# Recognizing a strand edge on a Flotillin-like protein

An exposed β-strand edge poses a double problem: a partner must satisfy its backbone hydrogen bonds while fitting side chains to the surface alongside. On this target, a Flotillin-like protein from flowering plants (Mesangiospermae), that surface mixes hydrophobic, amide and charged groups.

Target sequence: MWYKVASPSEYLVITGVGISDIRLAKKGWILPGQSCSVFDVSPVNYTFEVQAMSAEKLPFVLPAVFTIGPRVDDEQSLFRYAKLISPHDKLSSHVKELVQGIIEGETRVLAASMTMEEIFKGTKDFKQEVFGKVQLELNQFGLLIYNANVKQLVDVPGP

Starting minibinder, 82 residues: DSAWLRRERRLPREDRAAFLEESERLQRRQGYDPDLSDLLDQEVDVYELEDEEFITKVVRFTNAEGDESLYFYQIRRGEENQ

Co-folded model of the target and the binder:
């Protein structure tokens, strides 16, 4: 069978003879000497409560839900994502760990440079800066935050 | 500057609806079936993030309790106004 059609949530990754790297398609002929695999482009929901500390080392929590996925309407972004999900990484859990690490890392880095007063009195600016930096990092992997639902920051009670 | 940016702080209801329709379209294309209609009456702020490759527009809806819903739209540089 040499004609293949990807499901609505998938793309074909075609490699082999006549292809210098990879070719992405929703459908097409697989010629002799070529190989075809598929990858899922559906966005993923990431739900977590990011705990971070201010410059004073005072803890707080940022509760948020992110919907993140590849940009299928931008060929270069889709190409970056396809290369991130190699056939040797058959579990998408590595993508989740990468995305989660970016979100947690950017939140913690920014919070450590700010006082608790700056963070809580400027919570819109804090969230805006965090999500902007997260999106800028995700661009390297061809990923877009489609949406985020963000609750108010929460103090962690301490001694 | 785009005309859209000049309206960013107090978007008319029509402009809010257009943003929600586009977000629903993108999510449905990816296999989700969202219902975002309850965001139409919320406070709206708009801002942009830029780097060498993209302009990313962020539309922020804020409810009376201060909870936020953020929607990101990204345009490759050189493809503005398409």
């Amino acid at each position: 069978m040499w004609y293949k059609v990807a499901s609505p949530s998938e793309y074909l990754v075609i490699t082999g003879v006549g292809i210098s790297d990879i070719r992405l398609a929703k459908k097409g002929w697989i010629l002799p000497g070529q190989s075809c695999s598929v990858f899922d482009v559906s966005p993923v929901n990431y739900t977590f409560e990011v705990q971070a500390m201010s410059a004073e080392k005072l803890p707080f929590v940022l509760p948020a839900v992110f919907t993140i996925g590849p940009r299928v309407d931008d060929e270069q972004s889709l190409f970056r994502y396809a290369k991130l999900i190699s056939p040797h990484d058959k579990l998408s859990s590595h993508v989740k760990e990468l995305v989660q690490g970016i979100i947690e890392g950017e939140t913690r880095v920014l919070a450590a440079s700010m006082t608790m007063e700056e963070i809580f009195k400027g919570t819109k600016d804090f969230k805006q800066e965090v999500f902007g930096k997260v999106q800028l990092e995700l661009n390297q992997f061809g990923l877009l935050i489609y949406n985020a639902n963000v609750k108010q920051l929460v103090d962690v009670p301490g001694p | 500057d785009s005309a859209w940016l000049r309206r960013e702080r107090r978007l008319p209801r029509e402009d809010r609806a257009a943003f929600l329709e586009e977000s629903e379209r993108l999510q449905r294309r990816q296999g989700y079936d969202p219902d975002l209609s309850d965001l139409l009456d919320q406070e709206v702020d708009v801002y942009e993030l830029e780097d060498e490759e993209f302009i990313t527009k962020v539309v922020r809806f804020t409810n009376a309790e201060g909870d936020e819903s953020l929607y990101f739209y990204q345009i490759r540089r050189g493809e503005e106004n398409q």

All structures and binding effects here are computed, not measured. Mutations are always in the binder, and each mutant is built on the best design so far.

## 1. Arg60→His + Gln74→Trp

Binder Arg60, in strand 3, touches target Lys124 and hydrogen-bonds to Gln128. Binder Gln74, in strand 4, hydrogen-bonds to target Arg71 and Asn139 and rests against Leu144.

With both mutations in place, the binder is predicted to match the starting design, which is retained. His60 keeps the bond to target Gln128, while Trp74 lies against target Arg71, Asp73, Asp74 and Leu144. Broader packing may offset the glutamine's lost hydrogen bonds.

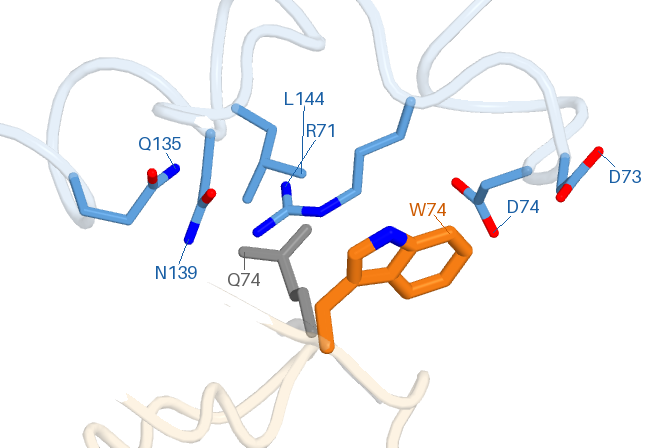
Gln74→Trp near target Arg71, Asp74 and Leu144, with the old side chain gray, the new one orange and target residues blue. Only one of the repeated predictions is pictured each time, with dashes for its possible hydrogen bonds; a bond that most other predictions lack is treated as absent in the text.

## 2. Leu70→Phe

Binder Leu70, in strand 4, pairs its backbone with target Ala148 and packs against that residue and Phe131.

The short version: likely better binding, and the mutation is carried forward. Phe70 preserves the backbone pairing and reaches target Lys127, Gln128 and Val150 as well as Phe131. The larger ring probably fills the space between the target's helix and strand more completely.

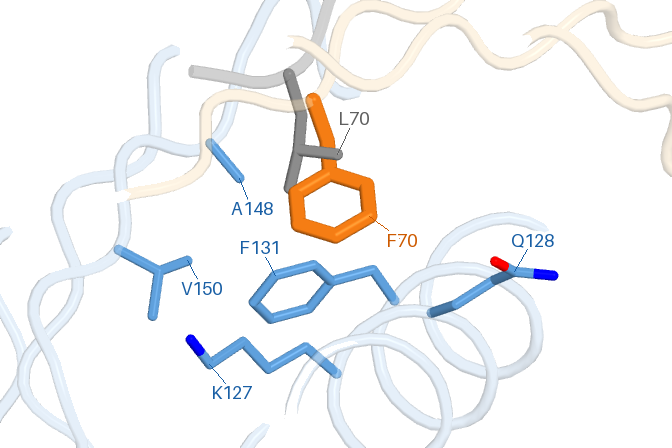
Leu70→Phe among target Lys127, Gln128, Phe131, Ala148 and Val150.

## 3. Arg76→Lys

Binder Arg76, in strand 4, forms a salt bridge with target Asp74 and a hydrogen bond with target Gln76.

This mutant is modelled as a worse binder than the best design so far, so arginine stays. Lysine keeps the salt bridge but loses contact with target Gln76, suggesting that arginine's longer reach and broad guanidinium group offer more than charge alone.

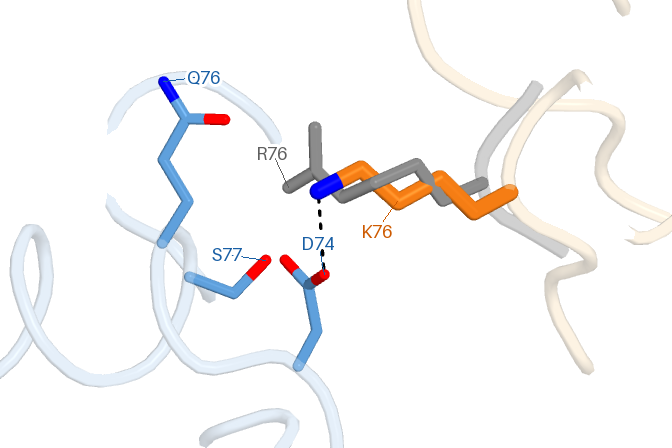
Arg76→Lys beside target Asp74, Gln76 and Ser77.

## 4. Glu8→Leu + Tyr32→Phe

Binder Glu8, in strand 1, grazes target Gln128. The binder's loop residue Tyr32 lies against target Pro43, Thr67 and Tyr146 and hydrogen-bonds to Asn147.

Against the best design so far, predicted binding is equivalent, and neither mutation is kept. Leu8 finds no lasting partner, while Phe32 retains only target Pro43 and Thr67. The tyrosine hydroxyl appears dispensable.

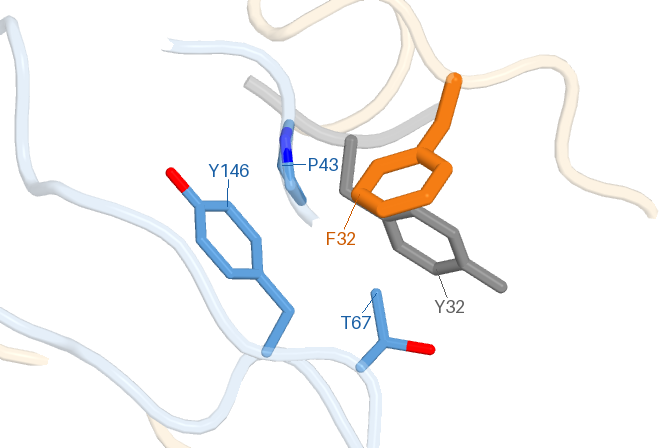
Tyr32→Phe near target Pro43, Thr67 and Tyr146, with the old binder overlaid on the new pose.

## 5. Tyr47→Ile + Glu68→Asp

Binder Tyr47, in strand 2, touches target Gln128. Binder Glu68, in strand 4, forms a salt bridge with target Lys127 and pairs its backbone with Val150.

With these mutations introduced, computed affinity holds steady, and neither is adopted. Ile47 and Asp68 preserve those same interactions, which probably explains why smaller side chains are tolerated.

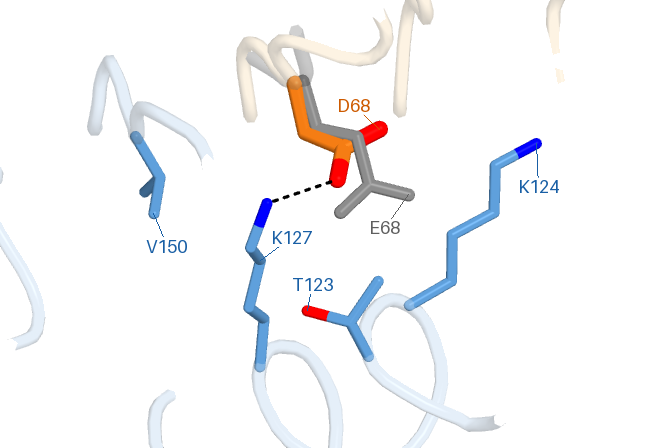
Glu68→Asp near target Lys124, Lys127 and Val150.

## 6. Glu53→Trp + Gln74→Glu

The binder's loop residue Glu53 forms a salt bridge with target Arg80. Binder Gln74 touches target Arg71 and Leu144 and hydrogen-bonds to Asn139.

The pair is predicted to impair binding severely and is dropped. Trp53 trades its salt bridge for packing against target Arg80, Asn139 and Gln140. Glu74 gains a salt bridge with target Arg71 but loses Leu144 and Asn139, and binder Arg76 loses its bridge to target Asp74. Either mutation could be responsible.

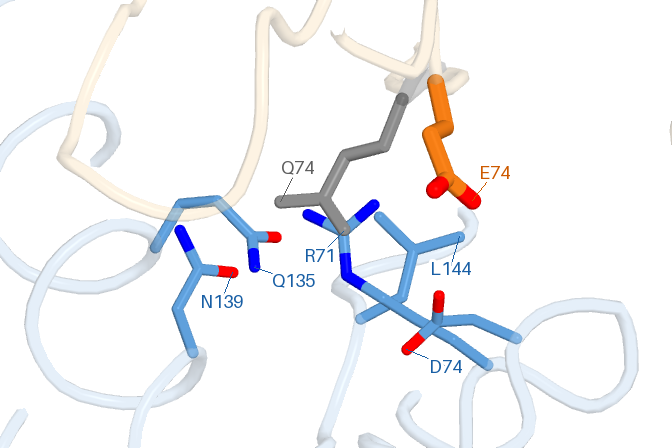
Gln74→Glu near target Arg71, Asp74, Asn139 and Leu144.

## 7. Glu65→Thr

Glu65, in a binder loop, meets target Gln152 through a backbone hydrogen bond.

With threonine in place, the binder is expected to match the best design so far, which stands. Thr65 only brushes target Gln152, so that bond seems to contribute little.

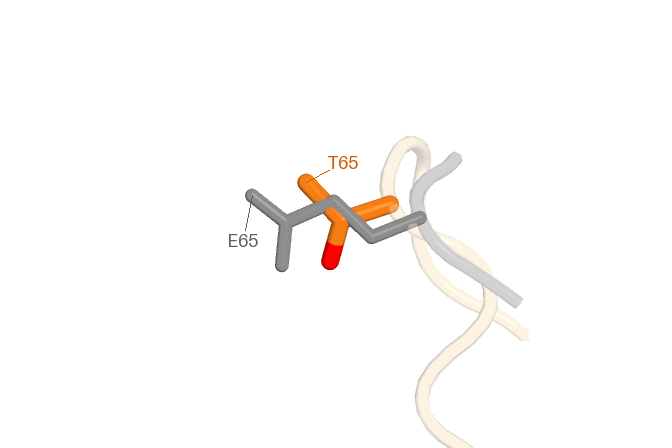
Glu65→Thr, with no target residue close enough to draw.

## 8. Gln74→Thr

Binder Gln74, which spans target Arg71, Asn139 and Leu144, now changes alone.

In short, binding is likely much worse, and glutamine stays. Thr74 touches only target Arg71, apparently too short to reach further. Glutamine and tryptophan both contact target Leu144, whereas threonine and glutamate do not, so that packing may matter more than the hydrogen bond.

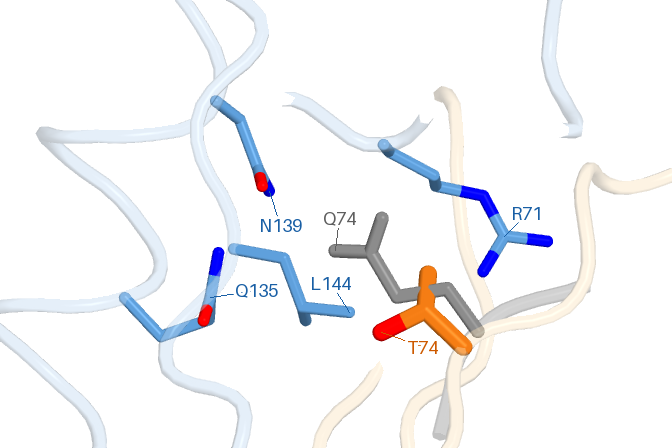
Gln74→Thr near target Arg71, Gln135, Asn139 and Leu144.

## 9. Glu53→Gln

Binder Glu53 pairs its charge with target Arg80; glutamine has a similar shape but is neutral.

The mutant is modelled to bind as well as the best design so far and is not retained. Gln53 hydrogen-bonds to target Arg80, so a neutral polar partner seems sufficient. Loss of this salt bridge alone is therefore unlikely to explain mutant 6.

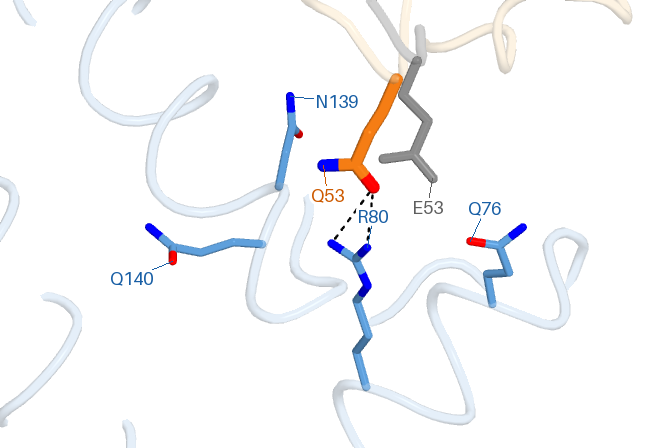
Glu53→Gln near target Gln76, Arg80, Asn139 and Gln140.

## 10. Glu8→Gln + Phe72→Lys

Binder Glu8 skims target Gln128, while binder Phe72, in strand 4, nestles against target Phe131, Gln135 and Ile145.

Compared with the best design so far, predicted binding is far weaker, and both mutations are discarded. No reliable bound arrangement emerges, so new contacts cannot be assigned. Placing a charge in a largely hydrophobic site is the plausible cause, although the two mutations are not tested separately.

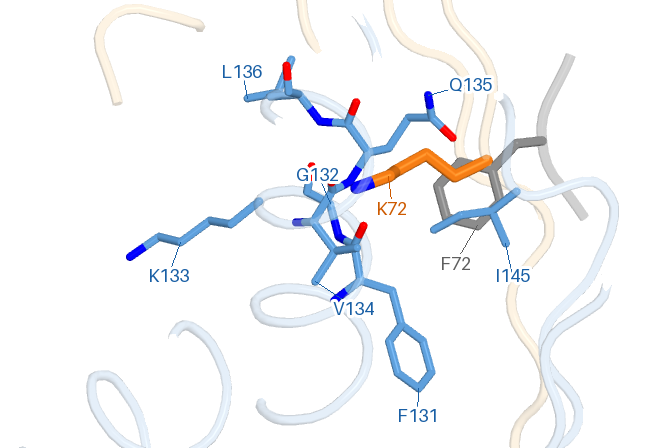
Phe72→Lys overlaid on the earlier design's pose, near target Phe131, Gln135 and Ile145.

## 11. Gly31→Ser

Gly31, in a binder loop, makes glancing contact with target Pro43, Val72 and Tyr146.

With serine introduced, predicted affinity is essentially unchanged, and glycine remains. Ser31 merely grazes target Val72, probably too lightly to matter.

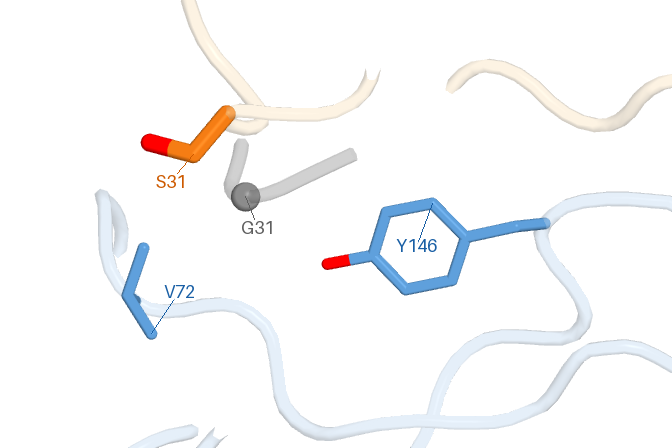
Gly31→Ser beside target Val72 and Tyr146.

## 12. Leu26→Gln + Leu39→His

Binder Leu26 lies in helix 1 and Leu39 in a loop. Neither consistently touches the target.

The pair is predicted to improve binding greatly, and both mutations are carried forward. The new residues also lack steady target contacts, so direct interactions do not explain the gain. Binder Gln30 now packs against target Arg71 and Tyr146, hinting that the helix settles differently, but neither mutation can be credited alone.

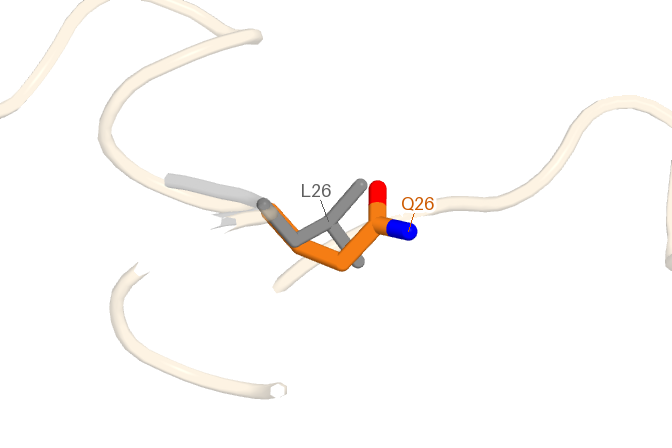
Leu26→Gln, with no target residue near enough to show.

## 13. Tyr32→Gln + Phe54→Gln

Binder Tyr32 covers target Pro43, Thr67 and Tyr146. Binder Phe54, in strand 3, rests on target Asn139.

With both glutamines in place, the binder is predicted to fall far short of the best design so far, and the pair is dropped. Gln32 retains only target Tyr146, Gln54 makes marginal contacts, and the binder shifts position. One or both rings probably help to seat it.

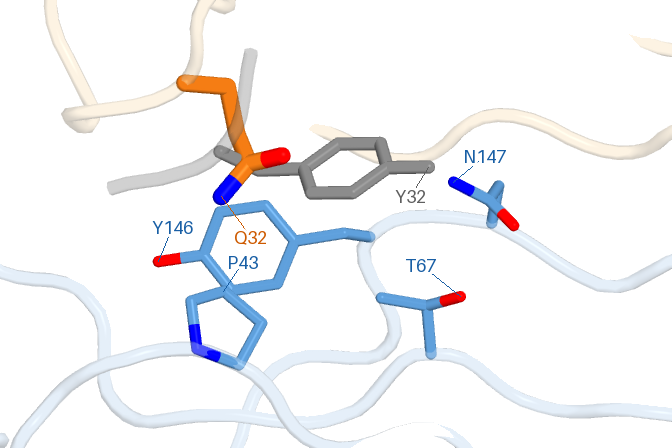
Tyr32→Gln near target Pro43, Thr67, Tyr146 and Asn147.

## 14. Glu65→Gly + Phe72→Asp

Binder Glu65 has a backbone hydrogen bond with target Gln152. Binder Phe72 contacts target Phe131, Gln135, Leu144 and Ile145 and pairs its backbone with Tyr146.

In brief, binding is likely far worse, and neither mutation is kept. The binder cannot be placed on the target with confidence. Both mutants with a charge at position 72 share this result, suggesting a need for hydrophobic bulk there, though Gly65 could also loosen its loop.

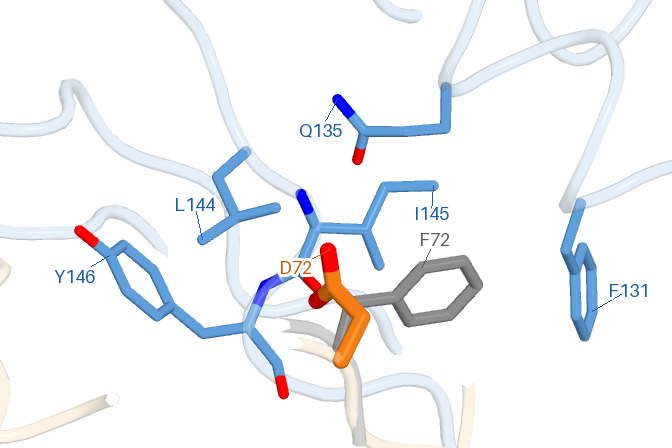
Phe72→Asp overlaid on the earlier design's pose, near target Phe131, Gln135, Ile145 and Tyr146.

## 15. Gln30→Tyr

Binder Gln30, in helix 1, fits against target Arg71, Asp73 and Tyr146, with backbone hydrogen bonds to Val72 and Tyr146.

This mutant is modelled as a much worse binder than the best design so far and is set aside. Tyr30 adds contact with target Leu144 but loses the bond to Val72, and binder Gln27 no longer packs against target Tyr146. The bulky ring may displace the helix end.

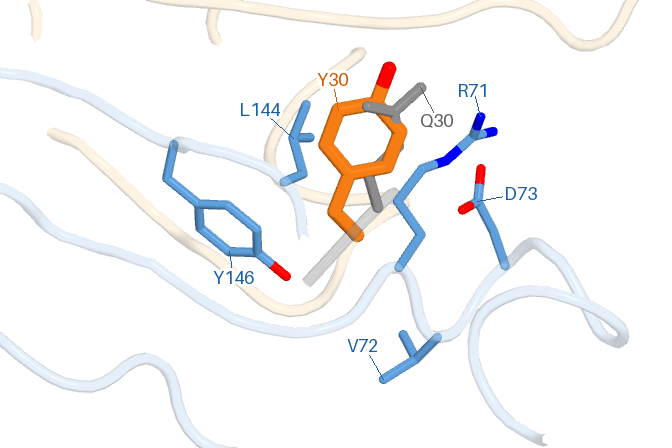
Gln30→Tyr among target Arg71, Val72, Asp73, Leu144 and Tyr146.

## What the target asks of a binder

The best design overall carries Leu26→Gln + Leu39→His + Leu70→Phe. Its interface is modelled with confidence, and it is predicted to bind far better than the starting design.

Final sequence: DSAWLRRERRLPREDRAAFLEESERQQRRQGYDPDLSDHLDQEVDVYELEDEEFITKVVRFTNAEGDESFYFYQIRRGEENQ

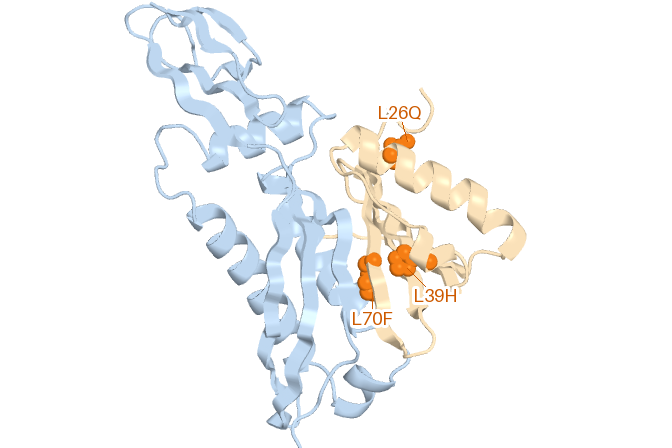
The final complex, with the target pale blue, the binder pale orange and the mutated side chains as orange spheres.

The predictions favor a binder whose strand 4 pairs, through positions 68, 70 and 72, with target Val150, Ala148 and Tyr146, and sets phenylalanines 70 and 72 against target Phe131. Further along, they favor a side chain at 74 that reaches target Leu144, and arginine over lysine at 76.

Elsewhere in the binder, they favor glutamine over tyrosine at 30, keeping the rings at 32 and 54, and the polar pair Gln26 and His39, whose benefit appears indirect. Modest changes at 31, 47, 53, 65 and 68 seem tolerated. The changes to avoid are a charge at 72, a short or possibly an acidic residue at 74, and a bulky ring at 30.